# Design review: a minibinder against a DUF1905 domain-containing protein

The target is a DUF1905 domain-containing protein, possibly a single domain of it. Its site spans strands rich in aromatic side chains, together with neighboring loops and helices that carry charged residues.

Target sequence: MAGTRFEFEAELWRWEARTDSWVFAALPEDVSDEIAELPLPPAGFGSVKVEVTLGAQRWSTSVFPDAQRKTFVVPIKAAVRRAEGVDVGDRVTIGVETLL

Starting binder, 82 residues in four helices: SKFEQQYERKKEDFLKLSPKEQEQELDKQIKKYTKVAKEAKKSGDDGSLGVAKAAAIQYTLFYESVGNKKLADRAKKLLELL

This is the structural model for those sequences.
């Protein structure tokens, strides 16, 4: 099995932490638990390298643990949002594939 | 949850490091994300800048959770530079 792929719907939201805000999607709790259980190589404080799909867009990034949400979160960069015509508050279908 | 168990394990492993090793880990991440953020600002890459800021926030919160105010303040300064 090359890698594990997950697909889910999530709302885009702006992360307002401290003085700044950025756009993210939260992975569902069950998807986050499955990723946490995978025998993946160690990376930082639990970040996991992934390939992400949204509409016609495909790019590499990491999902980061968010202890308050108890899930991983994934950044959705502006170029992807512009290309797909989506923004904060929209629900989108996101594919996440772990390496290998 | 399995997510929470993994996160607590990472905190436990970090606390086994010496104070010098803990600082070295933060220094590596500061250098990495400072580079990411600088390149993102030049290219207008909102997503990559968001990754750098998210990392800085998560490290700040992580160091606060283990009671290391000095390292938390250092991670917080990275966020202020971004």
């Amino acid at each position: 099995m090359a890698g594990t792929r997950f697909e889910f719907e999530a709302e885009l939201w702006r992360w307002e932490a401290r003085t700044d805000s950025w756009v993210f999607a939260a992975l569902p709790e069950d998807v986050s638990d499955e990723i946490a259980e995978l025998p993946l190589p160690p990376a930082g404080f639990g970040s996991v390298k992934v390939e992400v799909t949204l509409g016609a867009q495909r790019w590499s990034t990491s999902v980061f643990p968010d202890a308050q949400r108890k899930t991983f979160v994934v950044p959705i960069k502006a170029a992807v949002r512009r290309a797909e015509g989506v923004d904060v508050g929209d629900r989108v279908t996101i594919g996440v594939e772990t390496l290998l | 949850s399995k997510f929470e168990q993994q996160y607590e394990r990472k905190k436990e492993d970090f606390l086994k490091l010496s104070p010098k090793e803990q600082e070295q880990e933060l220094d590596k991440q500061i250098k990495k994300y400072t580079k990411v953020a600088k390149e993102a600002k030049k290219s207008g890459d909102d997503g990559s800048l968001g990754v750098a800021k998210a990392a800085a926030i998560q490290y700040t919160l992580f160091y606060e959770s283990v009671g290391n105010k000095k390292l938390a303040d250092r991670a917080k300064k990275l966020l202020e530079l971004l």

Every structure here is predicted, and each verdict on binding is computed from the modelled interface rather than measured.

Initially, binder helix 1 lies against target D33, E37 and the stretch from P65 to F72, while helix 3 meets target W15, W22, F24, F45 and F64. All replacements are in the binder. Each variant is built on and compared with the incumbent, the best design so far.

## 1. F3Y, A55F and Y59W

Binder F3 rests against target P65, K70, T71 and F72, while A55 meets target F64 and Y59 meets target F45. Together the replacements are predicted to weaken binding. No reliable pose emerges. All three add bulk, so crowding is plausible, but none can be singled out.

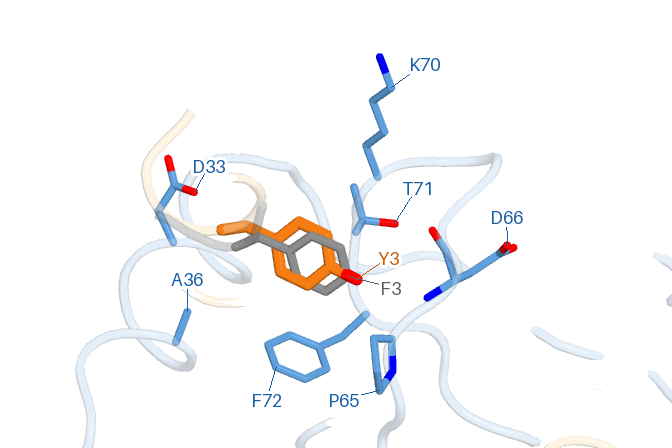
F3Y, with the old side chain gray, the new one orange, and target residues including P65, K70 and F72 blue. These views use one predicted model apiece and draw its polar contacts as dashes; the text follows the consensus of the predictions, so the two can differ.

## 2. I57S

On helix 3, I57 contacts target W15 and A17. Predicted affinity is essentially unchanged. Serine keeps only W15, which binder L79 now also reaches, suggesting that a large hydrophobic side chain is dispensable here.

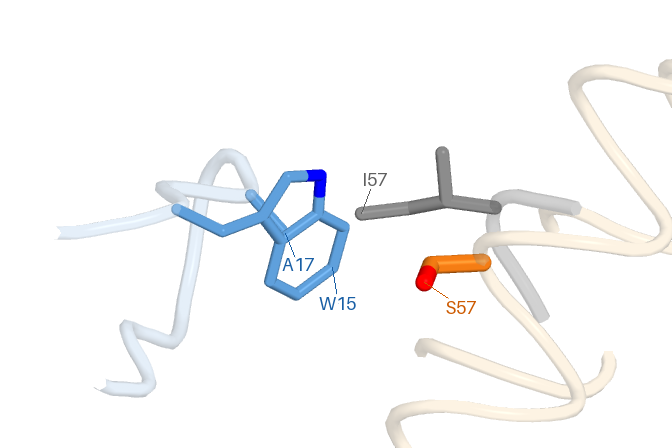
I57S beside target W15 and A17.

## 3. F3L, D46H and E64N

Binder F3 occupies the patch around target P65 and F72; D46 and E64, on helix 3, have no consistent partner. The predicted effect is negative. The binder cannot be placed with confidence, so the lost aromatic ring is only one suspect, alongside the loss of two negative charges.

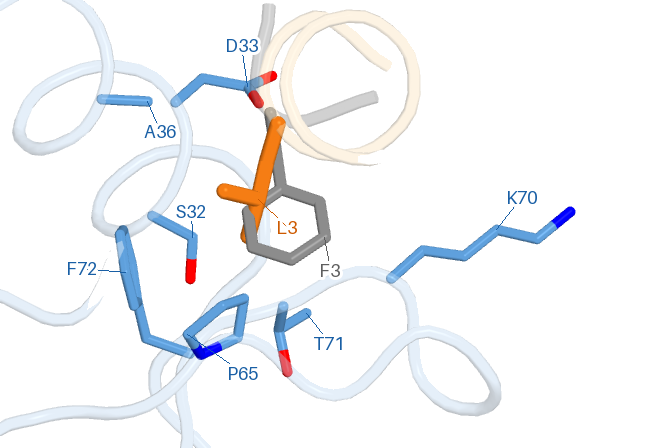
F3L near target D33, P65, K70 and F72.

## 4. K53M

K53, on helix 3, forms a salt bridge with target D20 and leans on target W22. Predicted binding holds steady. Methionine retains the tryptophan contact without the charge, which suggests that the salt bridge contributes little.

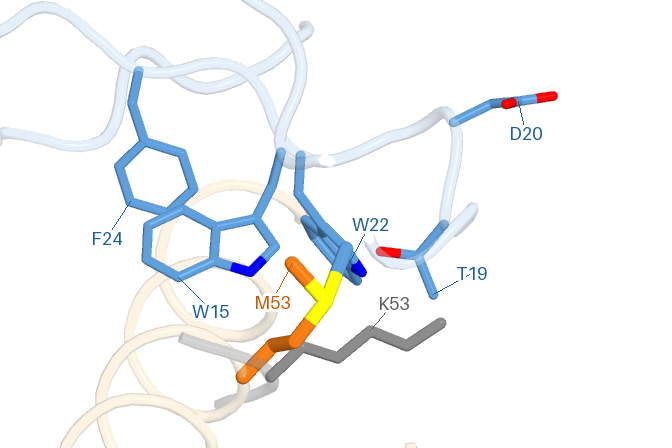
K53M with target W15, D20 and W22.

## 5. L49M

Binder L49, early in helix 3, only grazes target W22. The replacement is computed to be neutral. Methionine finds no lasting contact, and there was probably little to lose.

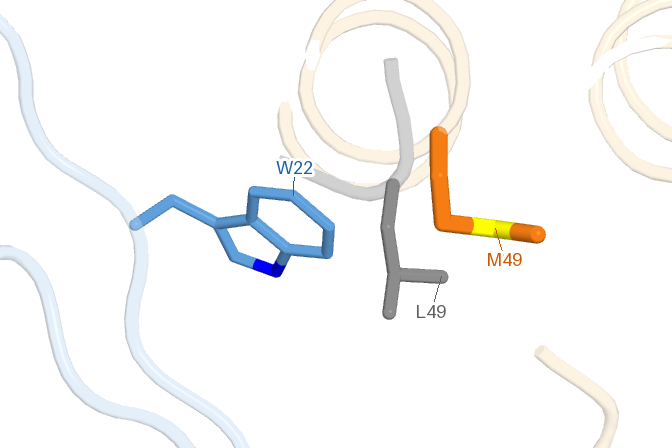
L49M next to target W22.

## 6. F14W

F14, on helix 1, lies against target F45. Predicted affinity stays about level. Tryptophan keeps that contact, but the pose shifts: binder L79 reaches target W22, while binder K53 and A54 lose target D20 and F24, respectively. These changes may offset one another.

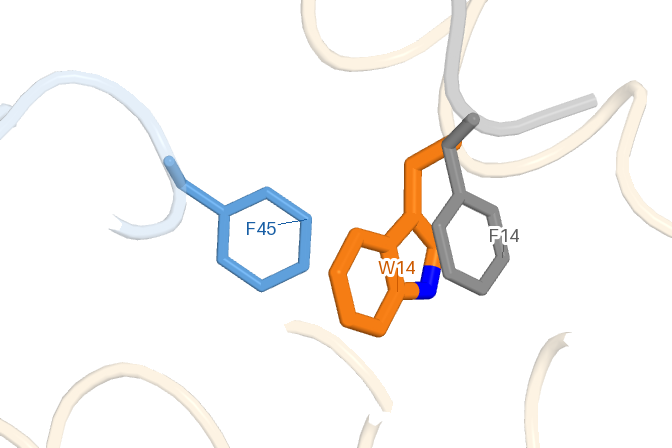
F14W beside target F45.

## 7. F14Y

The same binder ring, adjoining target F45, now gains a hydroxyl. The predicted effect is negligible. Tyrosine preserves the contact, and although the salt bridge to target D20 disappears, contacts form with target S32, F24 and W15. All three aromatics seem to serve equally.

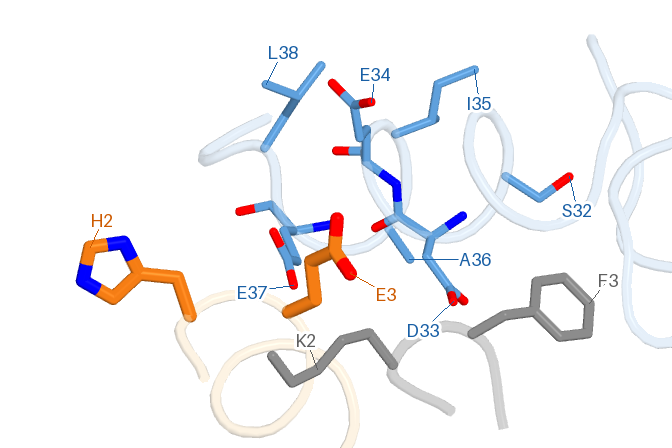
F14Y beside target F45.

## 8. K2H, F3E and T60DThis variant was tried just before F14Y, on the same incumbent. Binder K2 forms a salt bridge with target E37, F3 sits against target P65 and F72, and T60 has no regular partner. Predicted affinity decreases, and the pose is uncertain. Placing a carboxylate in a largely nonpolar patch near target D33 may contribute, though it is not isolated. The starting design remains the incumbent.

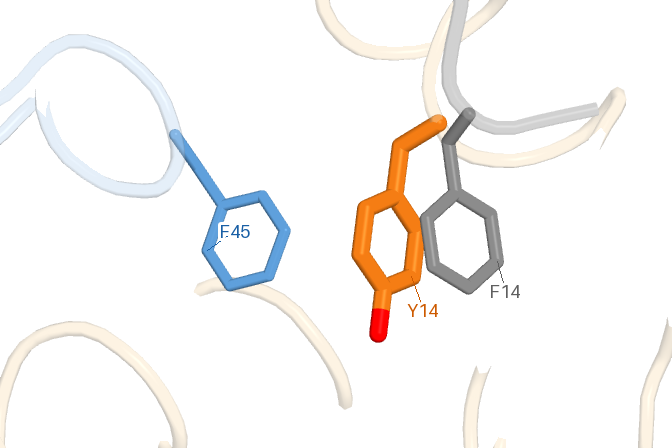
F14Y beside target F45 (correcting the preceding caption, whose image shows F3E and K2H laid onto the earlier pose near target D33, A36 and E37).

## 9. A54F

A54, in the middle of helix 3, touches only target F24. The replacement is predicted to boost binding greatly. Phenylalanine reaches target W15, F24, F64, D66 and V73, apparently filling an aromatic hollow that a methyl group leaves mostly empty. Binder D46 also engages target W22 and K77. This variant becomes the incumbent.

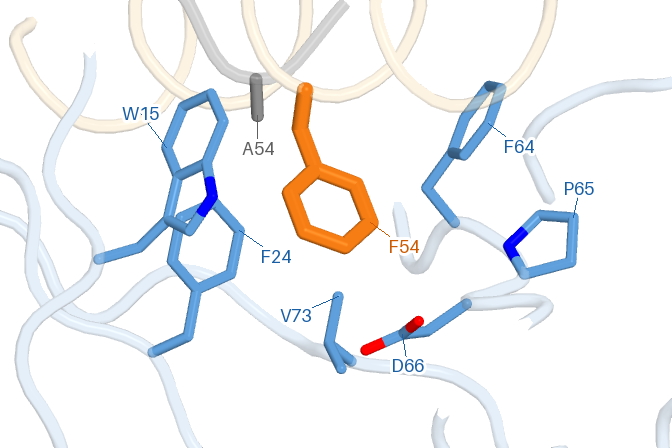
A54F among target W15, F24, F64 and V73.

## 10. E25I

E25, on helix 2, contacts target A43. Predicted affinity decreases sharply. Isoleucine hardly reaches that residue, and binder D46 loses target K77, A78 and its salt bridge with R81. A long polar side chain may suit this loop better, though the local contacts do not explain the distant losses.

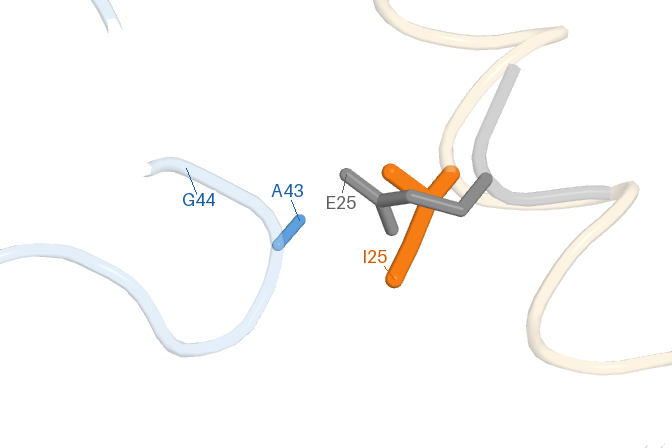
E25I by target A43 and G44.

## 11. E4M

On helix 1, E4 makes a salt bridge with target K70. The replacement is computed to be strongly unfavorable. Methionine still touches the lysine but cannot pair with its charge, and binder Y7 and Y59 lose interactions with target F45. The ion pair probably helps position the helix.

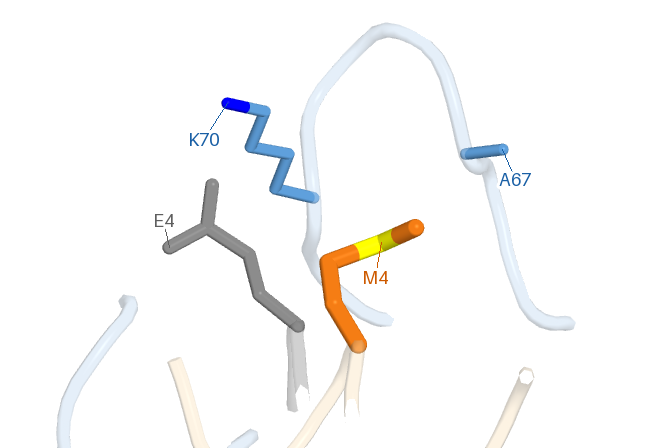
E4M with target A67 and K70.

## 12. K53V

In the incumbent, K53 lies along target W15 and W22, without its earlier salt bridge. Valine is predicted to strengthen binding. It keeps both tryptophans, while binder L79 and L82 gain contacts with target R18. Since the longer methionine was neutral in the starting design, compactness may matter more than removing the charge. K53V is carried forward.

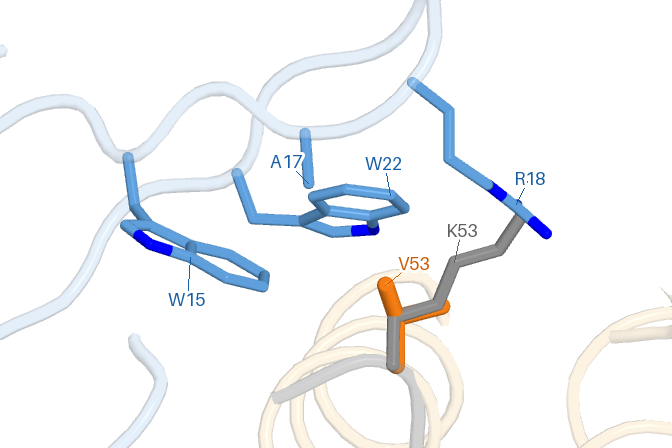
K53V near target W15, R18 and W22.

## 13. D46S

At the start of helix 3, D46 now contacts target K77, hydrogen-bonds to target W22 and the backbone of A78, and pairs with target R81. The predicted effect is strongly negative. Serine retains only the bond from its own backbone to W22, implying that the carboxylate anchors this end of the helix.

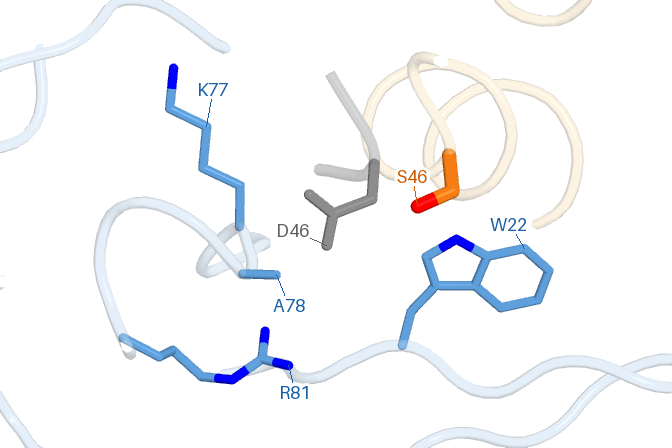
D46S with target W22, K77, A78 and R81.

## 14. K10R, V51L and F54S

Binder K10 hydrogen-bonds to the backbone of target G44, V51 touches target P75, and F54 fills the aromatic hollow. The combination is predicted to diminish binding substantially. R10 meets target G46 instead, L51 meets target S62 and F64, and S54 keeps only target F24 and F64. Given the result for A54F, losing the ring is the likeliest cause, though the other replacements may contribute.

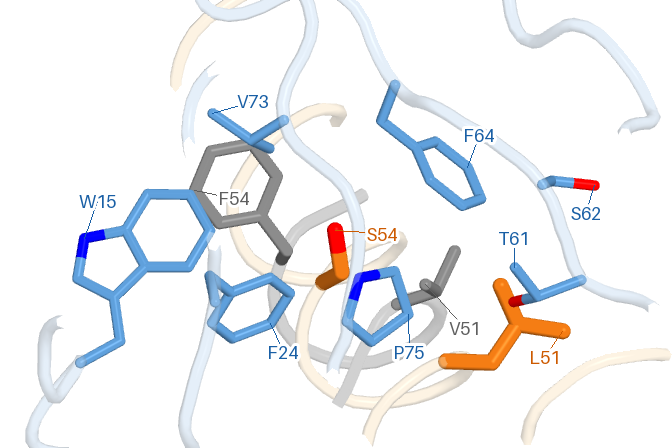
F54S and V51L amid target W15, F24, S62, F64 and P75.

## 15. F3I, Y7F and Q58I

Binder F3 sits by target A36, P65 and F72, Y7 contacts target F45 and A67, and Q58 hydrogen-bonds to the backbone of target A67. Predicted affinity decreases markedly. I3 loses A36, F7 merely brushes F45, and I58 has no polar group for the hydrogen bond. The salt bridge to target K70 also breaks. The cost may be shared among these losses.

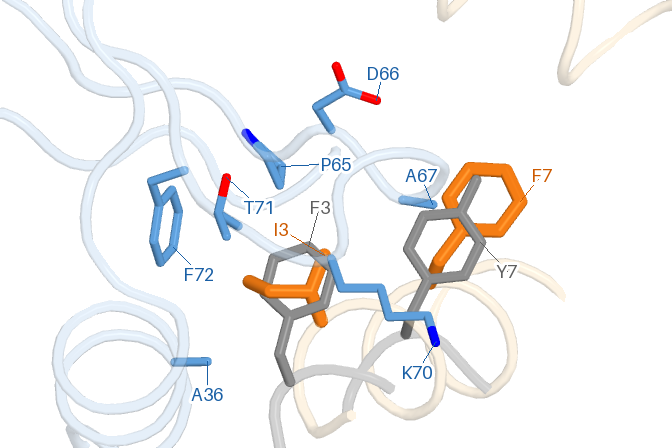
F3I and Y7F near target A36, P65, A67 and F72.

## 16. Y7M, G47A and V53I

Binder Y7 meets target F45 and A67, G47 skims target P75 and K77, and V53 contacts target W15 and W22. This set is computed to be highly unfavorable. M7 moves to target P65, and I53 keeps both tryptophans. A47 meets target K77 as binder D46 loses it, so the added methyl may disturb that anchor, but no replacement is tested alone.

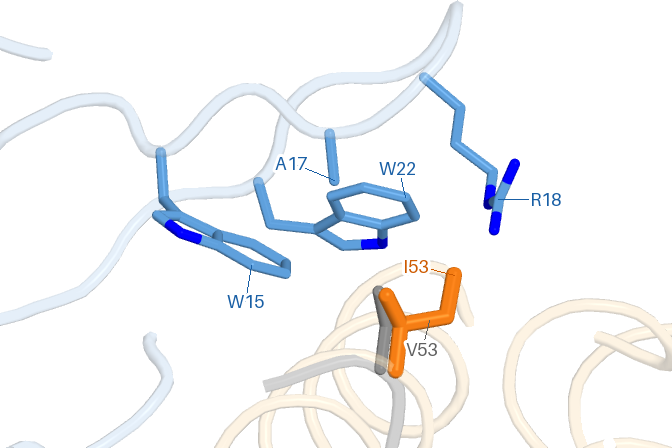
V53I beside target W15 and W22.

## 17. D45N, L61I and L82R

Binder D45 and L61 make glancing contacts with target K77 and Q68, respectively, and the backbone of the terminal L82 hydrogen-bonds to target R18. The variant is predicted to weaken binding considerably. N45 has no stable partner, and I61 grazes target A67. R82 pairs with target D20 but sits close to the positive R18, so repulsion could be part of the cost.

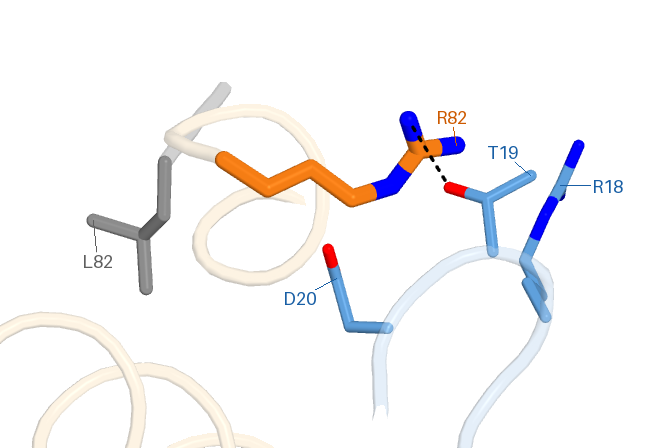
L82R near target R18 and D20, with the old binder laid onto the new pose.

## 18. Q58N

Q58, on helix 3, rests on target F64 and hydrogen-bonds to the backbone of target A67. Shortening it is predicted to diminish binding. Asparagine keeps F64 but loses the hydrogen bond, probably because its amide falls short. Neighboring binder Y59 also loses interactions with target F45 and F64.

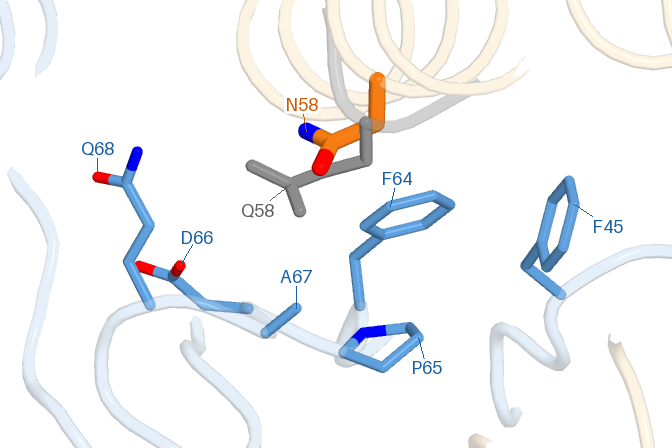
Q58N with target F45, F64 and A67.

## 19. Q6M, V51L and I57S

Binder Q6 touches target A36, V51 touches target P75, and I57 touches target W15. Predicted affinity increases. M6 extends to target L40 and F72, L51 adds target S62, and S57 keeps W15. Binder K10 and E25 gain hydrogen bonds to the backbone of target P41 and G44, respectively. As I57S was neutral earlier, fuller packing at 6 or 51 is the likelier explanation, but neither is isolated. All three are carried forward.

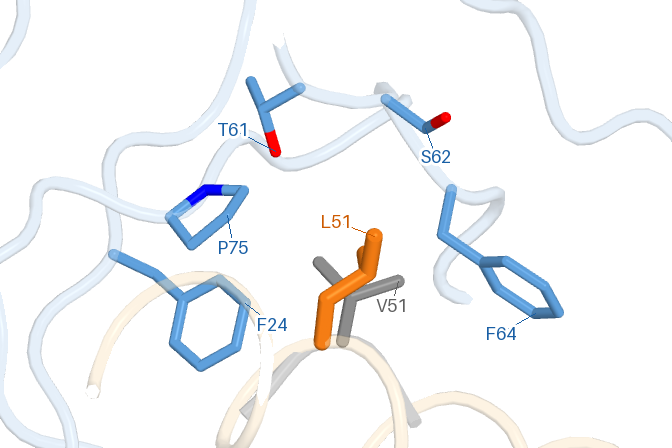
V51L among target S62, F64 and P75.

## What the predictions favor

Variant 19 is the best overall. It carries Q6M, V51L, K53V, A54F and I57S, and its predicted binding is far stronger than that of the starting design.

Final sequence: SKFEQMYERKKEDFLKLSPKEQEQELDKQIKKYTKVAKEAKKSGDDGSLGLAVFAASQYTLFYESVGNKKLADRAKKLLELL

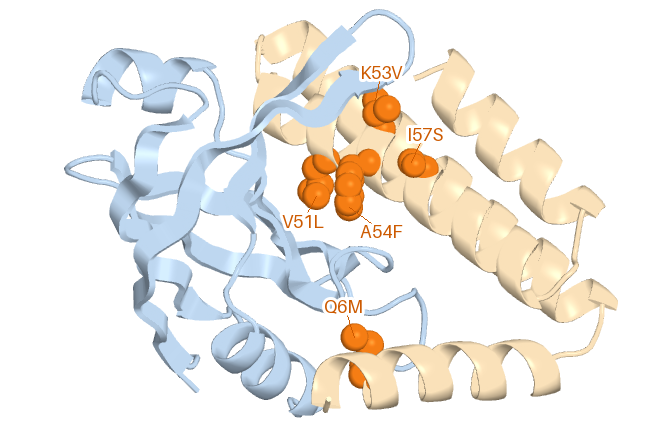
The final complex, with the target pale blue, the binder pale orange, and side chains that differ from the start as orange spheres.

Above all, the predictions favor phenylalanine at binder position 54, filling the hollow lined by target W15, F24, F64 and V73. Compact valine at 53 suits the target's two tryptophans. Methionine at 6, leucine at 51 and phenylalanine at 3 extend the nonpolar interface, though their support comes only from combined replacements. Position 14 accepts any of the aromatics tried, and 49 and 57 tolerate the changes made there.

Around this core, the predictions favor specific polar side chains: aspartate at 46 for target R81, glutamate at 4 for target K70, glutamate at 25 by the target's A43 and G44, and glutamine at 58 for the backbone of target A67. They argue against shrinking the ring at 54, shortening the amide at 58, or trading those three acids for neutral side chains, even where some contact survives.